Scientist: A phenylalanine on a helix, next to a threonine, marks this site on human BTB/POZ domain-containing protein 19 (BTBD19). My binder is an 81-residue miniprotein.

The target is: MEPLGLVVHGKAEPFSAALRSLVNNPRYSDVCFVVGQERQEVFAHRCLLACRCNFFQRLLGTEPGPGVPSPVVLSTVPTEAFLAVLEFLYTNSVKLYRHSVLEVLTAAVEYGLEELRELCLQFVVKVLDVDLVCEALQVAVTFGLGQLQERCVAFIEAHSQEALRTRGFLELSAAALLPLLRSDKLCVDEAELVRAARSWARVGAAVLERPVAEVAAPVVKELRLALLAPAELSALEEQNRQEPLIPVEQIVEAWKCHALRRGDEARGAPCRRRRGTLPREHHRFLDLSFK

The starting binder is: SMIVFIRIWAFYHRPERIIAFAWEMAREYAEEGYEIWIRIRGGSPDMLREILEALKELLEKAGLKVEVEIKDGTIYIEARE

In silico complex, binder last:
Amino acid sequence: MEPLGLVVHGKAEPFSAALRSLVNNPRYSDVCFVVGQERQEVFAHRCLLACRCNFFQRLLGTEPGPGVPSPVVLSTVPTEAFLAVLEFLYTNSVKLYRHSVLEVLTAAVEYGLEELRELCLQFVVKVLDVDLVCEALQVAVTFGLGQLQERCVAFIEAHSQEALRTRGFLELSAAALLPLLRSDKLCVDEAELVRAARSWARVGAAVLERPVAEVAAPVVKELRLALLAPAELSALEEQNRQEPLIPVEQIVEAWKCHALRRGDEARGAPCRRRRGTLPREHHRFLDLSFK
Amino acid sequence: SMIVFIRIWAFYHRPERIIAFAWEMAREYAEEGYEIWIRIRGGSPDMLREILEALKELLEKAGLKVEVEIKDGTIYIEARE
Repeated sequence: MEPLGLVVHGKAEPFSAALRSLVNNPRYSDVCFVVGQERQEVFAHRCLLACRCNFFQRLLGTEPGPGVPSPVVLSTVPTEAFLAVLEFLYTNSVKLYRHSVLEVLTAAVEYGLEELRELCLQFVVKVLDVDLVCEALQVAVTFGLGQLQERCVAFIEAHSQEALRTRGFLELSAAALLPLLRSDKLCVDEAELVRAARSWARVGAAVLERPVAEVAAPVVKELRLALLAPAELSALEEQNRQEPLIPVEQIVEAWKCHALRRGDEARGAPCRRRRGTLPREHHRFLDLSFK
Repeated sequence: SMIVFIRIWAFYHRPERIIAFAWEMAREYAEEGYEIWIRIRGGSPDMLREILEALKELLEKAGLKVEVEIKDGTIYIEARE
């Protein structure tokens, strides 16, 4: 039988402020984190971390270490993002910023902090812009965040030319690039998209120390070469001879489409114009109104 | 106890590079008595299995007790003396 009683509450802000004062405070601390590439020391309190977060409960264990707080190394999380996580764990609130929110989101996913993850996702959507969207897409693909992925793809579809020119685009994984290249809604001419894919593959080739063609192999089939003008396709052949990007067979199929003058509407995507682009003169053979 | 948590996104690196980086960090910290926690995310299932098998072998050869798991596209490794 539950006893009769009344739950009463003190003021929330003074309570939260007291706990916030303990974030990265050596006073009463019993664990020291060494965080990020800078190896910055961050002091913390095991009881607050463990009771609020199963990841930290497992990481820190149930027994306090002897004497001085034992160091725990977190090799890849930035200090600012880690401090944001601590603030959330201590006070159930945190101030989010555009410049750090993706790293806070990453930490929330890795530490299993579901509420912080959802709060970060809501914030990312609010602050999404051309310069952030590709990095956000990469995070979404990396962690399987379907709603964020859909929002990022929709944003890029509406701002295609700008997004394709960003550093974030060049740094996408092949897995993150595929949803973009598969989209019928891109607002970019296919010749421009081929150039963007080559730039992307060059950056990947330098980073991965692999030939451009190997880096591009997972994604090049999504390029719709039949949409290129014959002069553009001829230029692509010359470029491909000097720096291979696209298998010859794919270029041959594009020429076959032009030669047959009947488009490949039965094949689907390789001949379908991106809905955000204007028709060009050489696309007329892809229109079946003359059958 | 001392713990190092190593996170790697495999999308950005060749398997050989991932193995080498993870091993170099793990060996350095293990020599100082750290428990090693590694999480590697991304890549194909075959790539992840290749990485897991290589790291498990290296860590065990170094005398560590290794627990491994692959779940949801992620390698989890915990190694301790």

Colleague: Every structure and binding effect here is predicted, and nothing is measured. The binder's first strand pairs with a target strand through backbone hydrogen bonds to Val73 and Ser75. Farther along, binder side chains reach that helical pair, the target's Thr142 and Phe143.

Scientist: Would Y12S with Y34L disrupt binding?

Colleague: Yes, predicted binding weakens. Both sit in binder loops, where Tyr34 rests against target Val73 and Tyr12 only grazes the target. The mutant has no reliable pose. Losing an aromatic ring may matter, but neither substitution can be singled out.

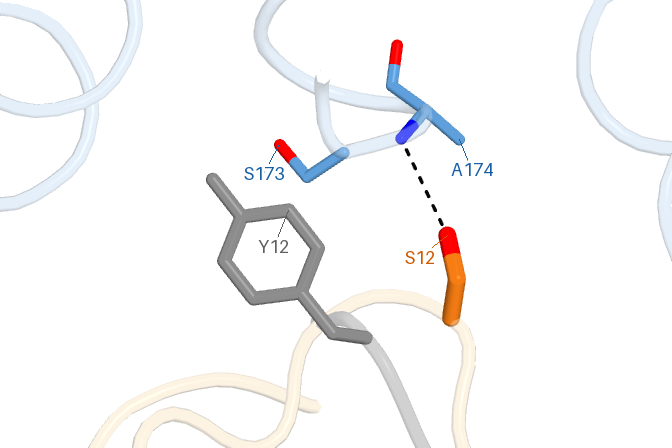
Y12S near target Ser173 and Ala174, with the old binder laid onto the new pose, the old side chain gray, the new one orange and target residues blue. Dashes in these pictures mark polar contacts in a single prediction; the discussion ignores those that don't recur across predictions.

Scientist: How would binding shift if the starting binder took on M2K and F11M?

Colleague: It would likely weaken. In the binder's loops, Met2 lies against target Pro71, and Phe11 against target Thr142 and Ser173. A flexible methionine may replace a flat ring poorly, but the mutant cannot be placed with confidence, and the lysine could also be responsible.

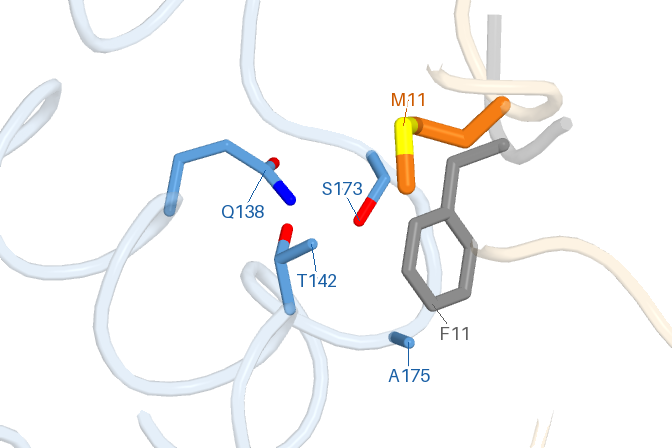
F11M with target Gln138, Thr142, Ser173 and Ala175.

Scientist: I only have budget for mutants that improve binding. Does F11W with R14S qualify?

Colleague: It qualifies; predicted binding goes up. The larger ring of binder Trp11 keeps target Thr142 and Ser173 and also reaches Gln138. Binder Arg14, a loop residue, forms a salt bridge with target Glu209 but crowds the similarly charged Arg210; serine gives up both and just brushes target Leu208. Broader packing, less repulsion or both could explain the gain. This becomes the working design.

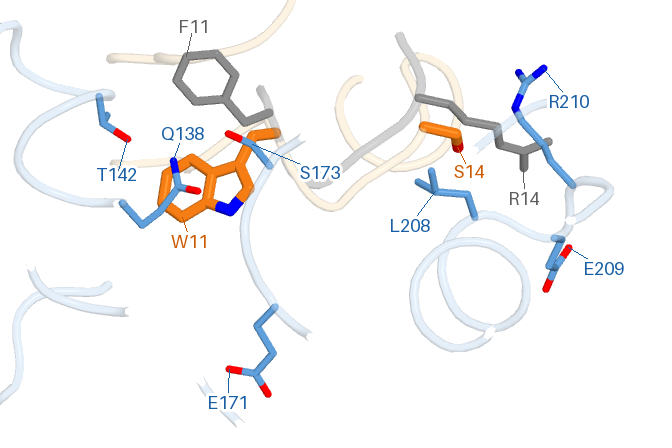
F11W and R14S with target Gln138, Thr142, Ser173, Leu208, Glu209 and Arg210.

Scientist: Would S14R with E78W disrupt its binding?

Colleague: Yes, severely, according to the prediction. Binder Glu78, on the fourth strand, pairs with target Arg58, a salt bridge tryptophan cannot make. Restoring binder Arg14 may also bring back repulsion from target Arg210. No dependable pose emerges, and the two effects remain entangled.

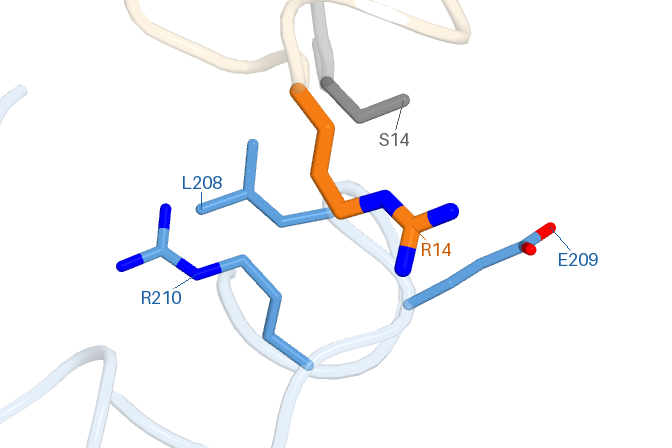
S14R with target Leu208, Glu209 and Arg210.

Scientist: How would binding shift with W9Q and S14R?

Colleague: It would likely weaken a great deal. Trp9, on the binder's first strand, covers target Thr106, Thr142 and Phe143. Glutamine is smaller and polar, so it plausibly suits that patch poorly. However, the mutant's placement is uncertain, and the arginine may share the blame.

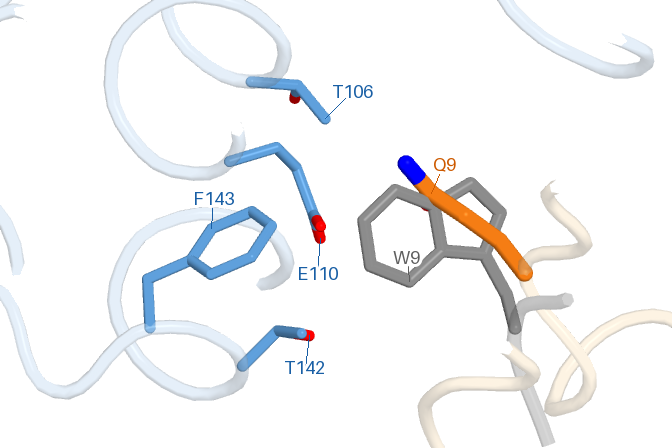
W9Q with target Thr106, Glu110, Thr142 and Phe143.

Scientist: Does R41S alone earn a place in my budget?

Colleague: It doesn't; predicted binding dips slightly. Arg41, on the binder's second strand, lies against target Thr142 and Phe143, whereas serine makes no lasting contact and is presumably too short. Binder Arg7 also trades its hydrogen bonds to target Thr76 for a salt bridge with target Glu110.

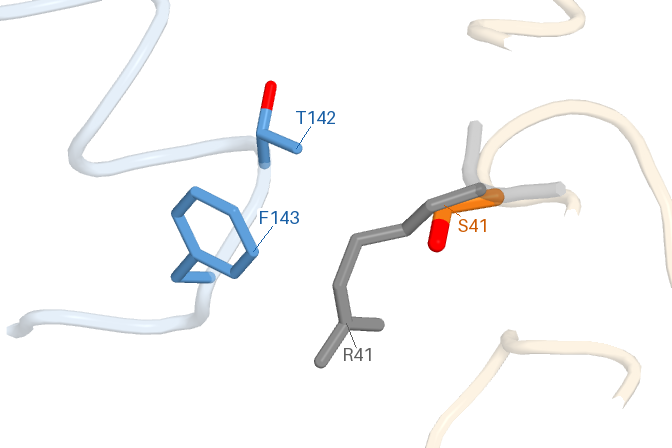
R41S with target Thr142 and Phe143.

Scientist: Would F5L disrupt binding?

Colleague: No, modelled binding looks undisturbed. On the binder's first strand, leucine loses phenylalanine's contact with target Phe55 but still meets Leu74 and keeps the backbone hydrogen bonds to Val73 and Ser75. That suggests either hydrophobic side chain can support the strand pairing. The working design keeps Phe5.

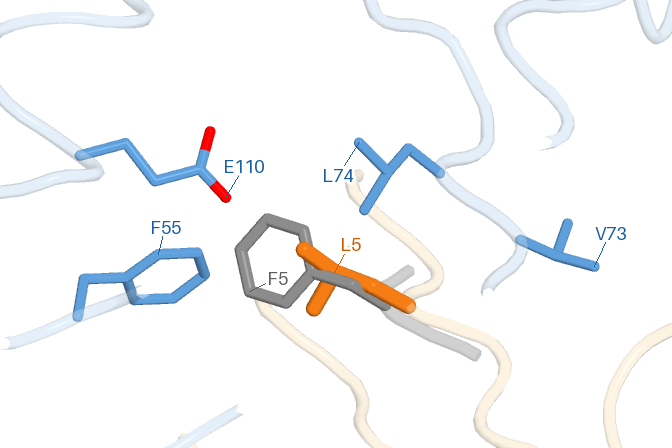
F5L with target Phe55, Val73, Leu74 and Glu110.

Scientist: What would happen to binding with S14R and R39L?

Colleague: It would likely fall sharply. The binder's Arg39, on its second strand, only skims target Glu110, and the mutant has no trustworthy pose, so contacts explain little. All three mutants restoring binder Arg14 fare badly, yet each carries another substitution, and the starting binder docks with that arginine present.

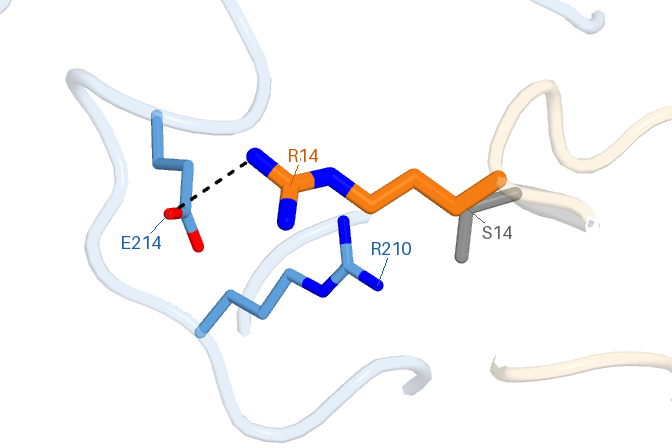
S14R near target Arg210 and Glu214, with the old binder laid onto the new pose.

Scientist: Does R41Y qualify as an improvement worth paying for?

Colleague: It does; predicted binding rises greatly. Binder Tyr41 keeps arginine's contacts with target Thr142 and Phe143, and it also presses against Glu110 and hydrogen bonds to it. The ring probably suits the nonpolar surface while the hydroxyl serves the acidic group beside it. Target Glu110 also gains packing from binder Phe5 and a salt bridge with binder Arg7, which loses some hydrogen bonding to target Thr76. Tyr41 joins the working design.

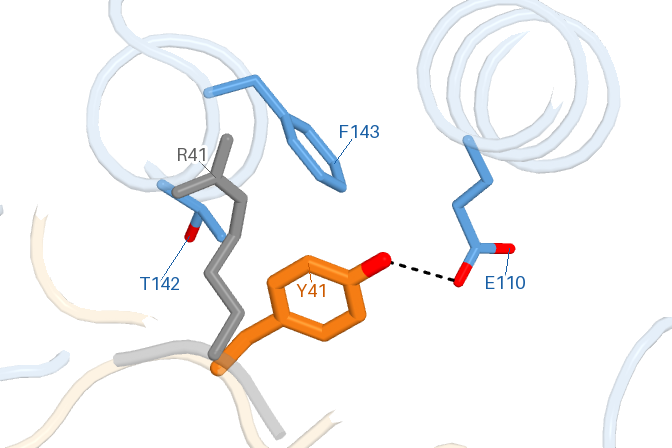
R41Y with target Glu110, Thr142 and Phe143.

Scientist: Would S14Y with P15E disrupt binding?

Colleague: No, binding is expected to stay about level. Binder Tyr14, like the serine it replaces, only grazes the loop around target Leu208. At the start of the binder's first helix, Pro15 brushes target Arg210, and glutamate there finds no steady partner. Salt bridges from binder Arg7 to target Glu103 and from binder Glu16 to target Arg210 disappear without evident net cost. Neither substitution is kept.

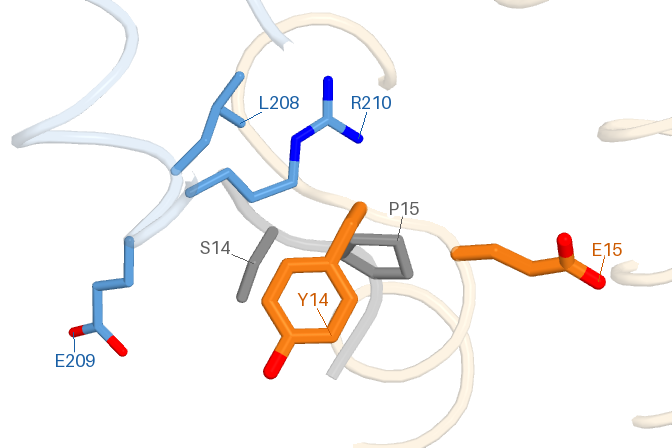
S14Y and P15E with target Leu208, Glu209 and Arg210.

Scientist: How would binding shift if the binder took on M2T and Y12K?

Colleague: It would probably strengthen. Binder Met2 hardly reaches target Pro71 in the working design, while the compact threonine settles against target Ser70 and Val72. Binder Lys12 stays peripheral, like the tyrosine, but nearby Ser14 now lies against target Leu208 and Glu209 and hydrogen bonds to the latter. A closer fit at either loop could account for the gain. Both substitutions are carried forward.

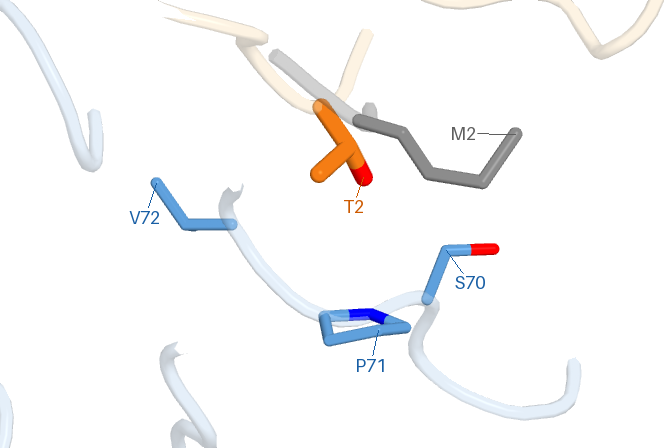
M2T with target Ser70, Pro71 and Val72.

Scientist: Does W11S with Y41R make the cut for my budget?

Colleague: It doesn't; predicted binding drops steeply. Serine at binder position 11 makes only glancing contacts, losing tryptophan's packing across target Gln138, Thr142 and Ser173. Binder Arg41 forms a salt bridge with target Glu110 but lacks tyrosine's packing there, and binder Trp9 shifts from target Thr106 and Phe143 toward Gln138. R41Y on its own suggests that losing the tyrosine is costly; the serine's share is unclear.

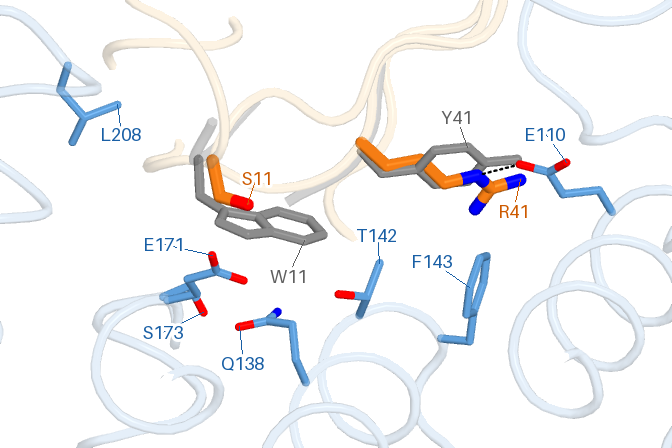
W11S and Y41R with target Glu110, Gln138, Thr142, Phe143 and Ser173.

Scientist: Would W37V disrupt binding?

Colleague: Yes, the computed binding is weaker. Trp37, on the binder's second strand, spans Phe55, Arg58 and Leu59 on a target helix. Valine holds no stable contact. It is hydrophobic and comfortable in strands, but apparently lacks the reach this patch needs, so Trp37 stays.

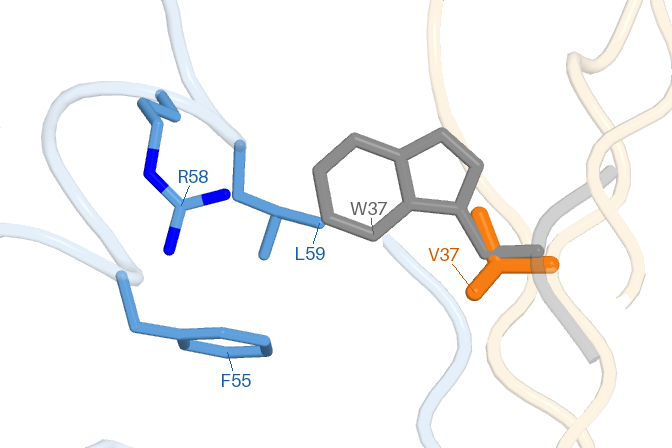
W37V with target Phe55, Arg58 and Leu59.

Scientist: How would binding respond to R7Y with Y34M?

Colleague: It would likely become much weaker. Arg7, on the binder's first strand, hydrogen bonds to target Ser75 and Thr76 and pairs with Glu110. Binder Tyr34 rests on target Ser70 and Val73 and hydrogen bonds to the backbone of Pro71. The substitutions remove a positive charge at one position and a hydroxyl-bearing ring at the other. Either loss could matter, and the mutant yields no reliable pose to inspect.

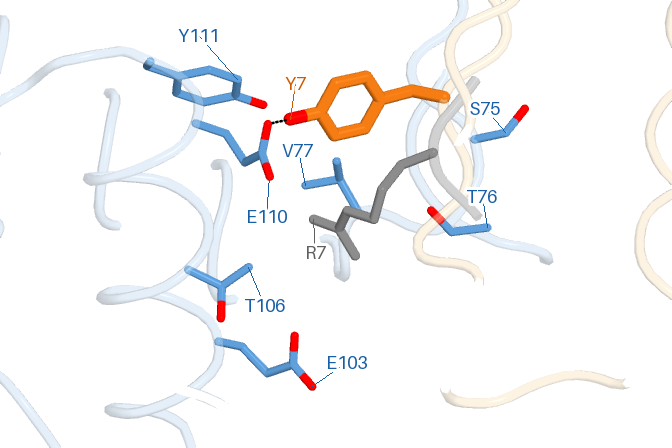
R7Y with target Ser75, Thr76, Glu103, Thr106 and Glu110.

Scientist: Which design comes out best overall?

Colleague: The working design with M2T, F11W, Y12K, R14S and R41Y. It is predicted to bind far better than the start, with a confidently modelled interface.

Its sequence is: STIVFIRIWAWKHSPERIIAFAWEMAREYAEEGYEIWIRIYGGSPDMLREILEALKELLEKAGLKVEVEIKDGTIYIEARE

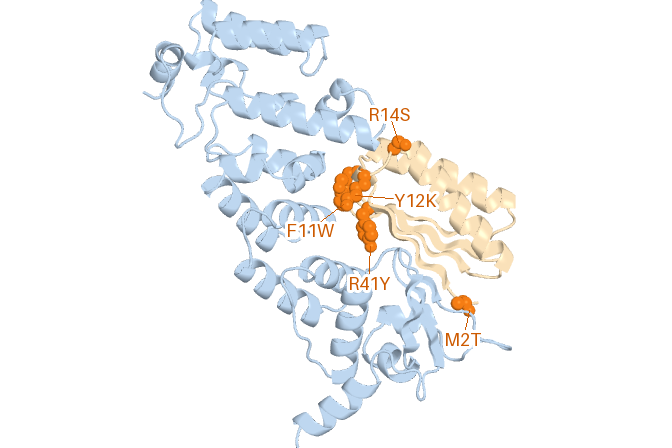
The whole final complex, with the target pale blue, the binder pale orange and side chains that differ from the start as orange spheres.

Scientist: So what does this target want from a binder?

Colleague: The predictions favor a strand paired with target Val73 and Ser75, surrounded by large aromatic side chains. The clearest cases are binder Tyr41, joining target Glu110 to the Thr142 and Phe143 patch, and binder Trp37, covering target Phe55, Arg58 and Leu59. Binder position 5 accepts phenylalanine or leucine.

Less certainly, because the substitutions come in pairs, they favor binder tryptophans at 9 and 11, tyrosine at 34, small polar residues at 2 and 14, and lysine at 12. The same caution applies to keeping binder Arg7 and Arg39 near target Glu110, and binder Glu78 opposite target Arg58. They argue against shrinking the binder's rings at 37 and 41, and probably against removing those charged partners or placing an arginine beside target Arg210.